# An antibody Fv at the surface of a DUF6916 protein

The starting design was an antibody Fv set against a DUF6916 domain-containing protein from Gammaproteobacteria. All structures and binding effects described here came from a predictive model, and none was measured.

Target: MIDRIGAEDFENLPDNSLAQRRDSGSVMLEVIEVVRLSAALRSVASFALILRENGARLWESQGIYVYDHPQHGELELFTVPIGSDAHGMRYEINFN

Starting design: VH: EVQLQQSGAELVRAGSSVKMSCKASGYTFTDYPMNWVKQRPGQGLEWIGYIFPDIGGAKYNEKFKGKTTLTVDKSSSTAYMQLRSLTSEDSAVYFCARSLILASAGAGNYWGQGTTLTVSS VL: DISMTQGTSSLSARLGDRVTISCRASQDIYNLLNWYQQKPDGTVSLLIYYTSNLQSGVPSRFSGSGSGTDYSLTISTLEQEDIATYFCQQLLKEPETFGGGTKLEIK

Modelled complex:
Amino acid sequence: MIDRIGAEDFENLPDNSLAQRRDSGSVMLEVIEVVRLSAALRSVASFALILRENGARLWESQGIYVYDHPQHGELELFTVPIGSDAHGMRYEINFN
Amino acid sequence: EVQLQQSGAELVRAGSSVKMSCKASGYTFTDYPMNWVKQRPGQGLEWIGYIFPDIGGAKYNEKFKGKTTLTVDKSSSTAYMQLRSLTSEDSAVYFCARSLILASAGAGNYWGQGTTLTVSS
Amino acid sequence: DISMTQGTSSLSARLGDRVTISCRASQDIYNLLNWYQQKPDGTVSLLIYYTSNLQSGVPSRFSGSGSGTDYSLTISTLEQEDIATYFCQQLLKEPETFGGGTKLEIK
């Protein structure tokens, strides 16, 4: 599944956001950056997503979370909190 | 160049508290979480927790809740760890380590030199 | 907590040998595993992240492999500077636990 997914799949999302499932219900995370990395080890270029939970002062622990992608359906992605900016808590997802 | 400079060795009495420091340079201190790791001989490495310097929010390994407090001083780019109610089990080398962002998130890729704590009875 | 077992605490090998250090998790960790090197002077550095990715500046003689619960660090041709203790760490769940370490010596 992940090997068929490229950086372009996250660049034109509705409202520029992904839904992350949580025990308390889904939370919308804004895609604030898509960082293209080396393509040496995959048929699709490696990349990272930087997501933001706008307004959040608390964070989810790192782990595997389920996301709802409008084209790819359910994605299980390892997600790491990386600190806040002025607008909320940021997370990184690495596609290697 | 990224550097994490930790405070010097400490010799303290059981029952007291100690606060050690980790001064960061060569990067934007508020952009990266700071991790703390304990190393006892024969016990290996234990993750203590991390702190986000921008907001001062910390997360702790449950084993170290109540024992430790993580703080930062953004103006001096310095992270602190306080250990309280010291016992001989707290004698160890303590490391600070900066997490990676992008490509290998969550892993510590720059480590301080360690602070040796010896707790005497 | 996820426990990490390095079954060999000490290992001796000759210069030029191929060396493999093992690490086993108490549950599937989905390749979310790092390897660290601690030199005799106490200096710690990241070698391998996410099972098999070499950290920048790490010599190509180092490689990582594994899946599920079983992971390995391999040094293809042992050199003098590789005298160190090697630790694995799982990243799946807090607390991100370490293995007990494998001390590598040259005989």
């Amino acid at each position: 599944m992940i090997d068929r997914i490229g950086a372009e799949d996250f660049e034109n999302l509705p409202d520029n956001s992904l839904a992350q499932r949580r025990d308390s219900g889904s939370v919308m995370l804004e895609v604030i950056e898509v960082v293209r990395l080396s393509a040496a080890l995959r048929s699709v270029a490696s990349f990272a997503l930087i997501l933001r939970e706008n307004g959040a002062r608390l964070w989810e622990s790192q782990g595997i979370y389920v996301y709802d992608h409008p084209q790819h359906g359910e994605l299980e992605l390892f997600t790491v909190p990386i600190g806040s900016d002025a607008h909320g808590m940021r997370y990184e997802i690495n596609f290697n | 160049e990224v550097q994490l400079q930790q405070s010097g060795a400490e010799l303290v009495r059981a029952g007291s508290s100690v606060k050690m420091s980790c001064k960061a340079s060569g990067y934007t201190f508020t952009d990266y979480p700071m991790n703390w790791v304990k190393q006892r001989p024969g016990q290996g490495l234990e993750w203590i927790g991390y702190i986000f310097p921008d907001i001062g929010g910390a997360k702790y390994n449950e084993k170290f809740k109540g024992k430790t407090t993580l703080t930062v001083d953004k103006s001096s780019s310095t992270a602190y760890m306080q250990l309280r109610s010291l016992t001989s089990e707290d004698s160890a080398v303590y490391f600070c380590a900066r997490s990676l962002i992008l490509a290998s998130a969550g892993a510590g890729n720059y480590w301080g030199q360690g602070t040796t704590l010896t707790v005497s009875s | 907590d996820i426990s990490m077992t390095q079954g060999t605490s000490s290992l001796s090998a000759r210069l030029g040998d191929r060396v493999t250090i093992s690490c086993r998790a108490s549950q599937d960790i989905y390749n979310l595993l790092n390897w660290y090197q601690q030199k005799p002077d106490g200096t710690v550095s990241l070698l391998i992240y996410y099972t098999s990715n070499l950290q920048s500046g790490v010599p190509s003689r180092f490689s990582g492999s594994g899946s599920g619960t079983d992971y390995s660090l391999t040094i293809s041709t042992l050199e003098q500077e590789d005298i160190a203790t090697y630790f694995c760490q799982q990243l799946l769940k807090e607390p991100e636990t370490f293995g007990g370490g494998t001390k590598l010596e040259i005989k």

Residues are numbered sequentially along each chain, rather than by an antibody convention. The heavy chain's second binding loop, CDR-H2, gathered around target W59 and the stretch from P81 to S84. The light chain laid hydrophobic side chains on target I64 and F78 and made hydrogen bonds to Q62. Each mutant was compared with the baseline, the best design up to that point.

## The contacts around target W59 and I64

Heavy-chain F52Y added a hydroxyl to a ring that nestled among target W59, P81, I82, G83 and M89. Once it was made, the predicted interaction was severely undermined. The mutant could not be placed with confidence, so its contacts were unknown. The largely nonpolar site probably offered neither room nor a hydrogen-bonding partner for the hydroxyl.

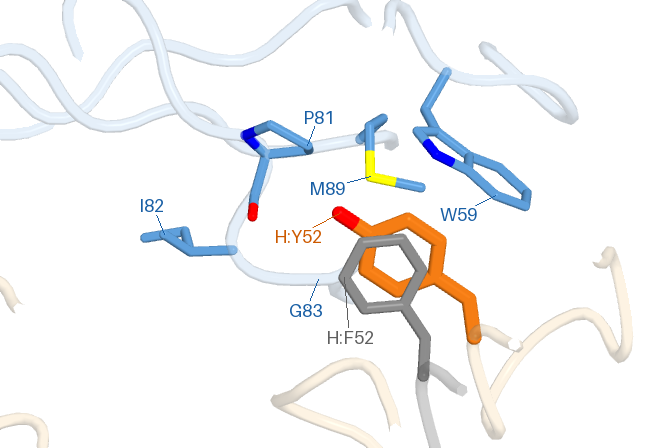
Heavy-chain F52Y beside target W59, P81, I82, G83 and M89, with the old side chain gray, the new one orange and target residues blue. Dashes in these pictures mark polar contacts in a single prediction; the text counts only contacts that most of the models share.

Light-chain L92F enlarged a side chain that rested on target I64. This form was predicted to grip the target less tightly. Phenylalanine still lay against I64 but found no further partner, suggesting that branched leucine fitted the spot better than a flat ring.

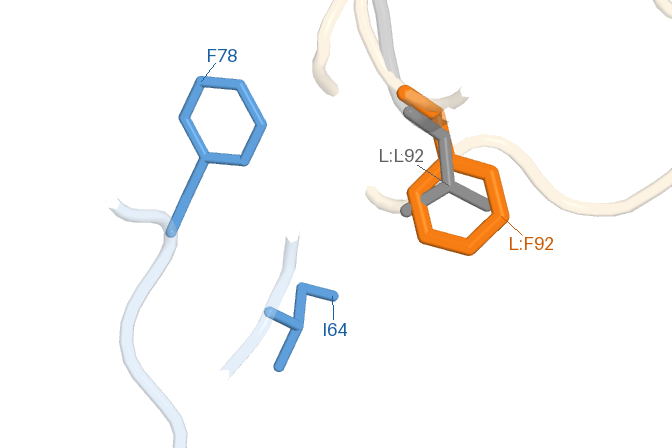
Light-chain L92F near target I64 and F78.

Heavy-chain Y50L replaced a tyrosine that both leaned on target W59 and hydrogen-bonded to it. The computed verdict on binding was unfavorable. Leucine made no lasting contact. Heavy-chain K59 settled against W59 and the backbone of heavy-chain A103 bonded to target E92, but these gains apparently could not offset the lost ring and hydroxyl.

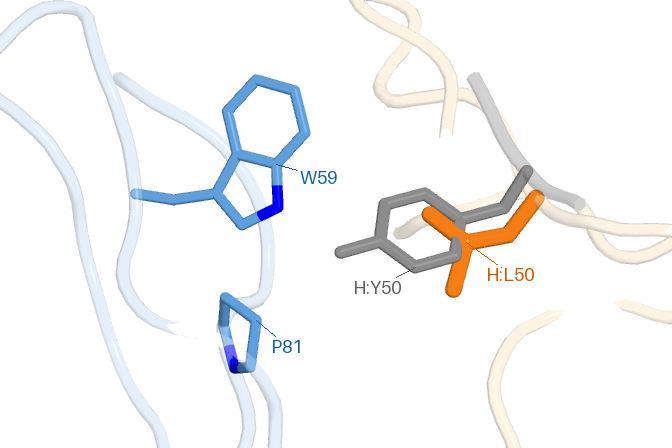
Heavy-chain Y50L near target W59 and P81.

## The heavy chain along the target strands, and the Q62 site

Heavy-chain D31N neutralized a residue that only grazed target I82 and R90. According to the model, it increased binding, and the mutant became the baseline. The backbone of N31 now hydrogen-bonded to R90, and that of heavy-chain A103 to target E92. Since both bonds used the binder's main chain, the amide may have acted indirectly, by letting the loops sit better.

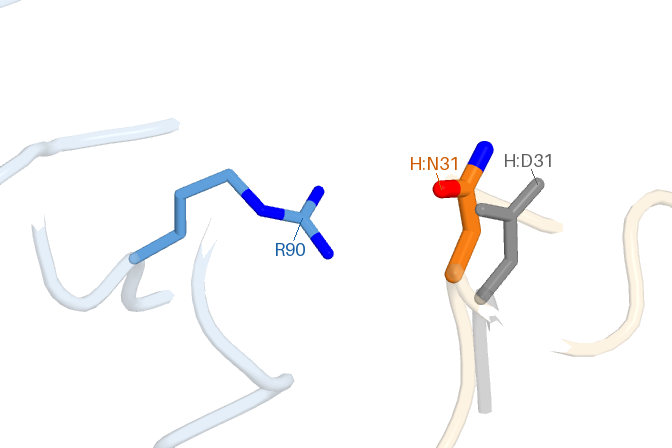
Heavy-chain D31N beside target R90.

Heavy-chain F52Y was then made on this baseline, again altering the ring that lay among target W59, P81, I82, G83 and M89. With it in place, the modelled interaction was greatly weakened, and no reliable pose emerged. The same result on both backgrounds pointed to a local intolerance of the hydroxyl.

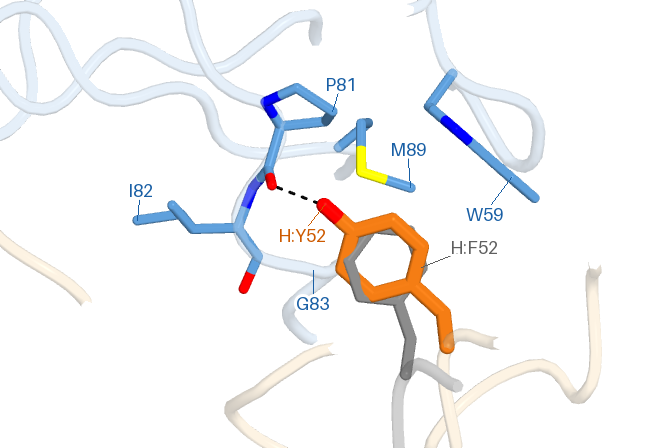
Heavy-chain F52Y among target W59, P81, I82, G83 and M89.

Light-chain E96Y replaced a glutamate that hydrogen-bonded to target Q62. The tyrosine form was expected to hold the target far less tightly. Its ring pressed on Q62 without the bond. Heavy-chain K59 reached target W59 and light-chain E94 bonded to target S61, but the heavy chain lost its backbone bonds to R90 and E92, along with the contact of its P33 with target I82. A bulky ring in place of a compact hydrogen-bond acceptor seems to have shifted the whole Fv.

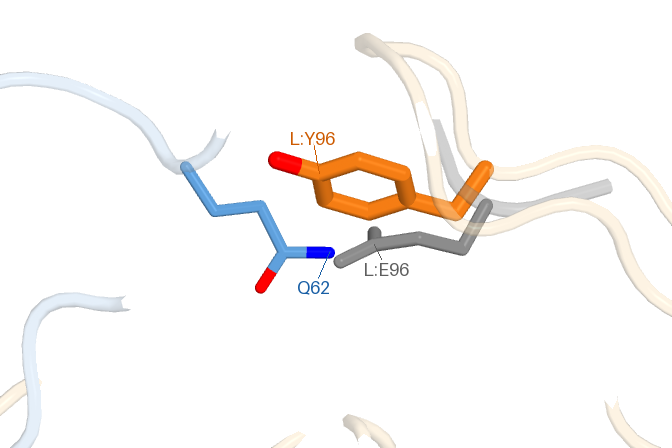
Light-chain E96Y beside target Q62.

Heavy-chain L102H altered a CDR-H3 residue whose side chain lay on target N94 and whose backbone bonded to target E92. Here the predicted verdict was neutral, and leucine was retained. Histidine only brushed those two residues. The contacts did not explain why that loosening cost so little.

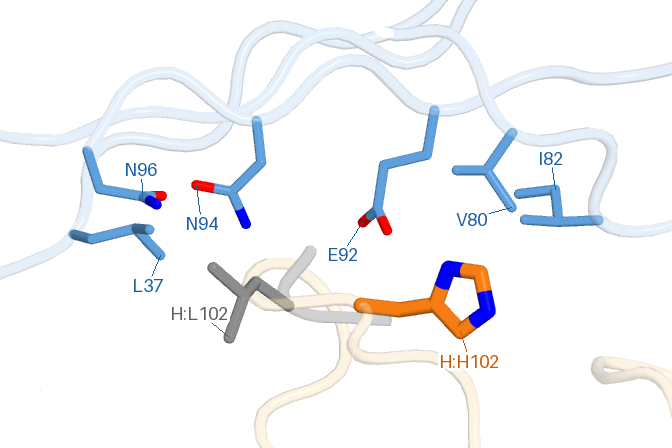
Heavy-chain L102H near target L37, I82, E92 and N94.

Heavy-chain A58H enlarged a residue that scarcely reached target W59. In the model, binding was essentially unaffected, and the baseline stood. Histidine stayed just as peripheral, although heavy-chain I55 slipped off W59. The position probably lay too far out for its side chain to contribute much.

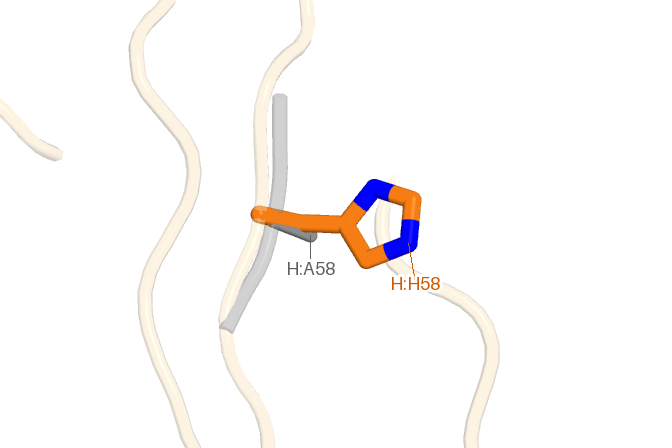
Heavy-chain A58H, with no target residue near enough to be drawn.

## The target's Q62, W59 and F78 surfaces

Light-chain L91T changed a residue that bonded to target Q62 through its backbone. After this replacement, the computed interaction was weaker. The bond survived, but light-chain L32 left target I64, and light-chain Y50 left target F78 and N94. Leucine may have buttressed these neighbors in a way that the smaller, more polar threonine could not.

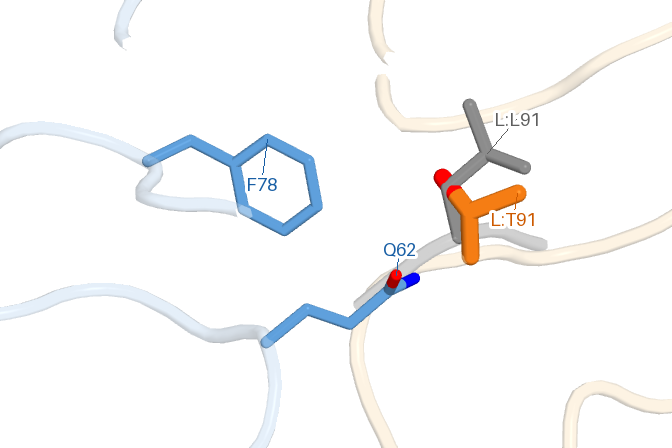
Light-chain L91T near target Q62 and F78.

Heavy-chain Y50M put a flexible side chain where tyrosine had packed against and bonded to target W59. The methionine form had a looser predicted grip. Like leucine, it kept no stable contact with the target. Hydrophobicity alone thus appeared insufficient, though neither mutant separated the value of the ring from that of its hydroxyl.

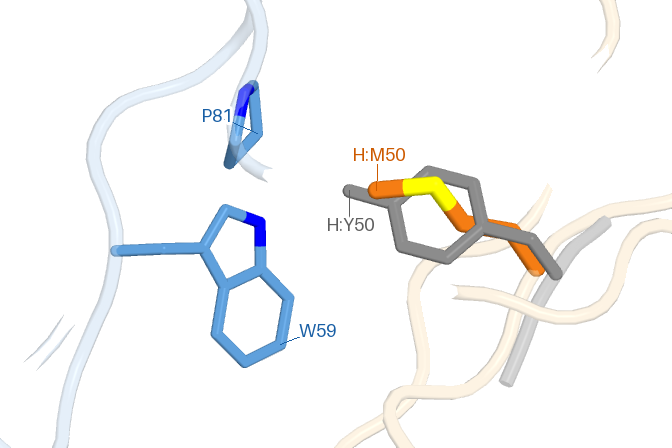
Heavy-chain Y50M near target W59 and P81.

Light-chain Y50D replaced the other chain's tyrosine, which lay across target F78 and N94. The model's verdict went against it. Aspartate hydrogen-bonded to target N96 but gave up both original contacts. An exposed polar bond, which competes with water, was probably worth less than the surface the ring had covered.

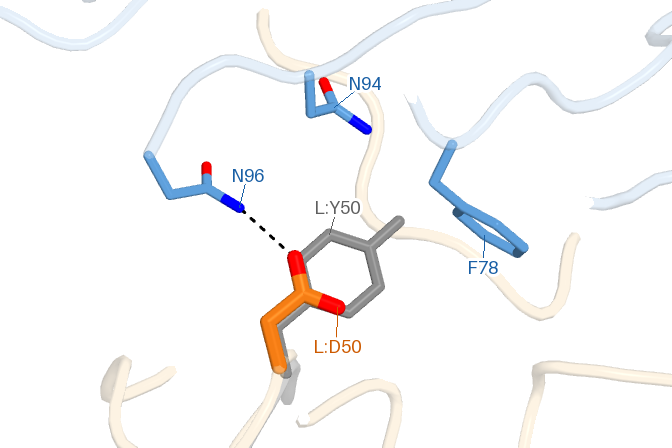
Light-chain Y50D near target F78, N94 and N96.

Light-chain L32Y enlarged a leucine that spanned target I64 and F78. By the model's account, it decreased binding. Tyrosine touched only F78, and light-chain Y50 lost its hold on target F78 and N94. The new ring likely crowded its neighbor off their shared patch.

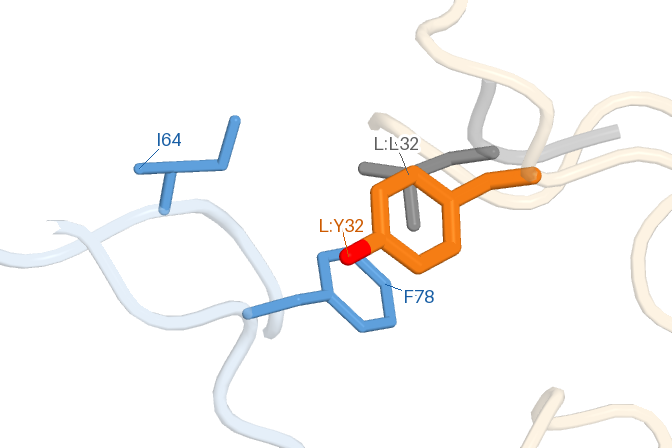
Light-chain L32Y beside target I64 and F78.

Light-chain Y50R brought a long, positive side chain to the place where tyrosine covered target F78 and N94. Once it was introduced, the predicted interaction weakened. Arginine bonded to target N96 and the backbone of N94, but left F78. Heavy-chain N31 and P33 also lost their contacts with target R90 and I82. With either charge faring worse, the likely requirement here was aromatic packing.

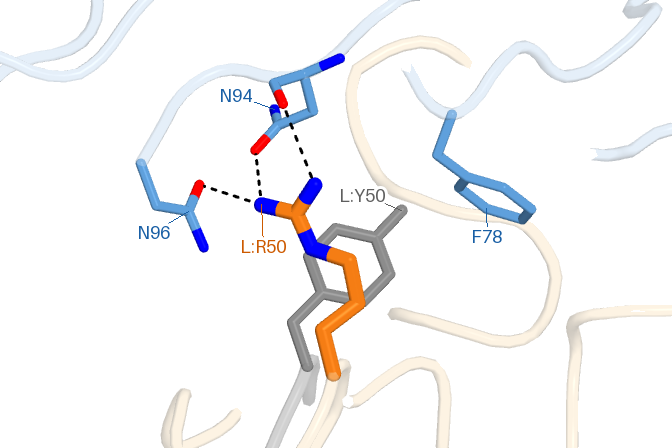
Light-chain Y50R near target F78, N94 and N96.

## The target I64 patch and the base of CDR-H3

Light-chain Y30G removed a side chain that rested on target I64. The glycine form was computed to bind less tightly. It made no persistent contact, presumably leaving part of I64 uncovered, and it may also have made the loop more flexible.

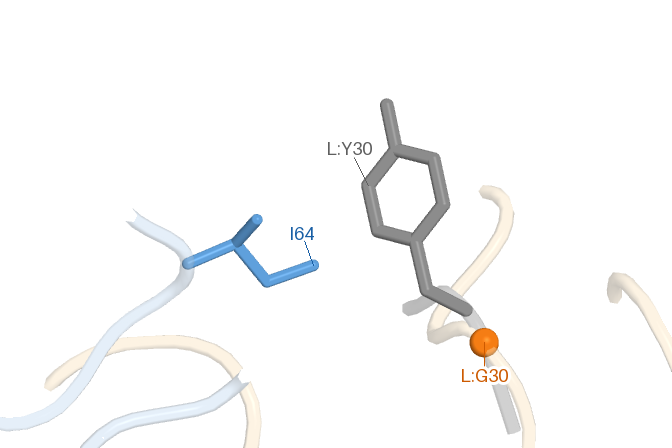
Light-chain Y30G near target I64.

Light-chain L92K put a charge in place of the leucine on target I64. The predicted verdict was strongly unfavorable. Lysine merely skimmed target Q62, G63, I64 and F78, none of which offered an opposite charge. Together with the milder loss from phenylalanine, this suggested that the position needed nonpolar character first and the proper shape second.

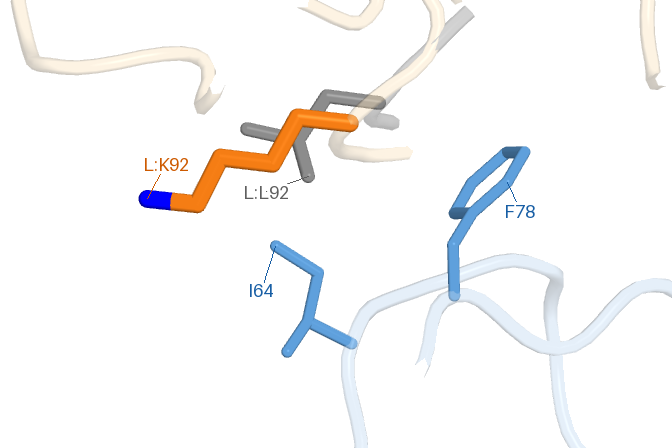
Light-chain L92K near target I64 and F78.

Heavy-chain N109M changed a residue at the base of CDR-H3 that had no regular contact with the target. According to the model, it greatly increased binding, and the mutant became the baseline. Methionine did not engage the target either. Indeed, heavy-chain N31 lost its bond to target R90, heavy-chain I55 left target W59, and light-chain L32 left target I64. The contacts therefore did not account for the gain. Methionine may have steadied CDR-H3 or the pairing of the two chains.

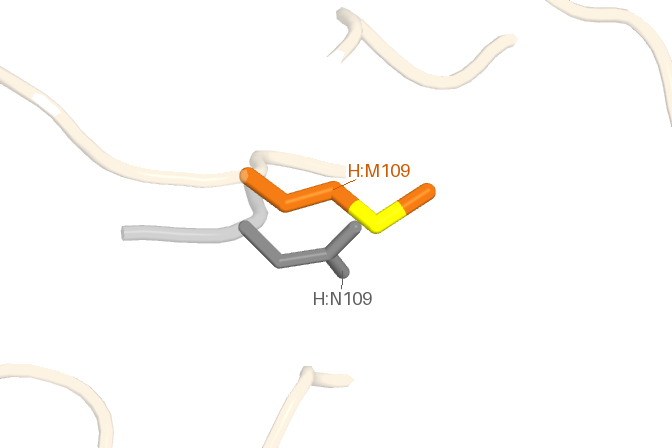
Heavy-chain N109M, with no target residue close enough to be shown.

## The interface as a whole

The best design carried heavy-chain D31N and N109M with the light chain unchanged. Its predicted binding was far better than that of the start, and its interface was modelled with confidence.

Final design: VH: EVQLQQSGAELVRAGSSVKMSCKASGYTFTNYPMNWVKQRPGQGLEWIGYIFPDIGGAKYNEKFKGKTTLTVDKSSSTAYMQLRSLTSEDSAVYFCARSLILASAGAGMYWGQGTTLTVSS VL: DISMTQGTSSLSARLGDRVTISCRASQDIYNLLNWYQQKPDGTVSLLIYYTSNLQSGVPSRFSGSGSGTDYSLTISTLEQEDIATYFCQQLLKEPETFGGGTKLEIK

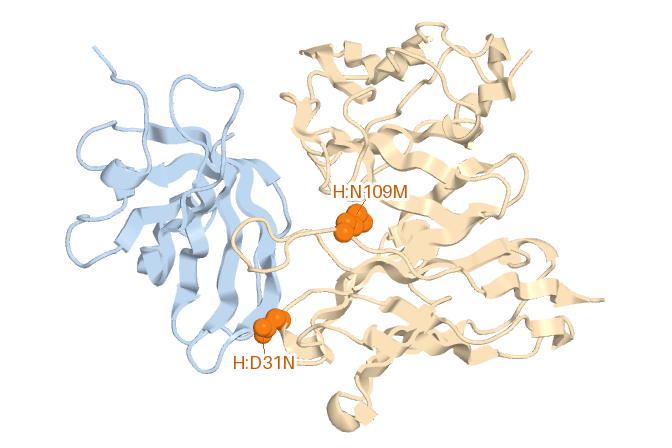
The final complex, with the target pale blue, the binder pale orange and the side chains that differ from the start as orange spheres.

The predictions favored aromatic side chains on both sides of the site. In the heavy chain, these were phenylalanine at 52, among target W59, P81, I82, G83 and M89, and tyrosine at 50, against W59. In the light chain, they were tyrosine at 50, over target F78 and N94, and tyrosine at 30, on target I64. Leucines suited light-chain 32, 91 and 92, and glutamate at light-chain 96 suited target Q62.

In the final model, CDR-H3 added hydrophobic contacts from I101, L102 and A103 to target V35, L37, I50 and I82, with backbone bonds to target E92. Heavy-chain 58 and 102 tolerated histidine without benefit. Both computed gains came from positions with little direct side-chain contact, where asparagine was preferred at heavy-chain 31 and methionine at heavy-chain 109.

The predictions argued most strongly against a hydroxyl on the ring at heavy-chain 52, a lysine at light-chain 92 and a tyrosine at light-chain 96. They also disfavored swapping the light chain's contact leucines for rings, and giving up an established aromatic contact for new hydrogen bonds.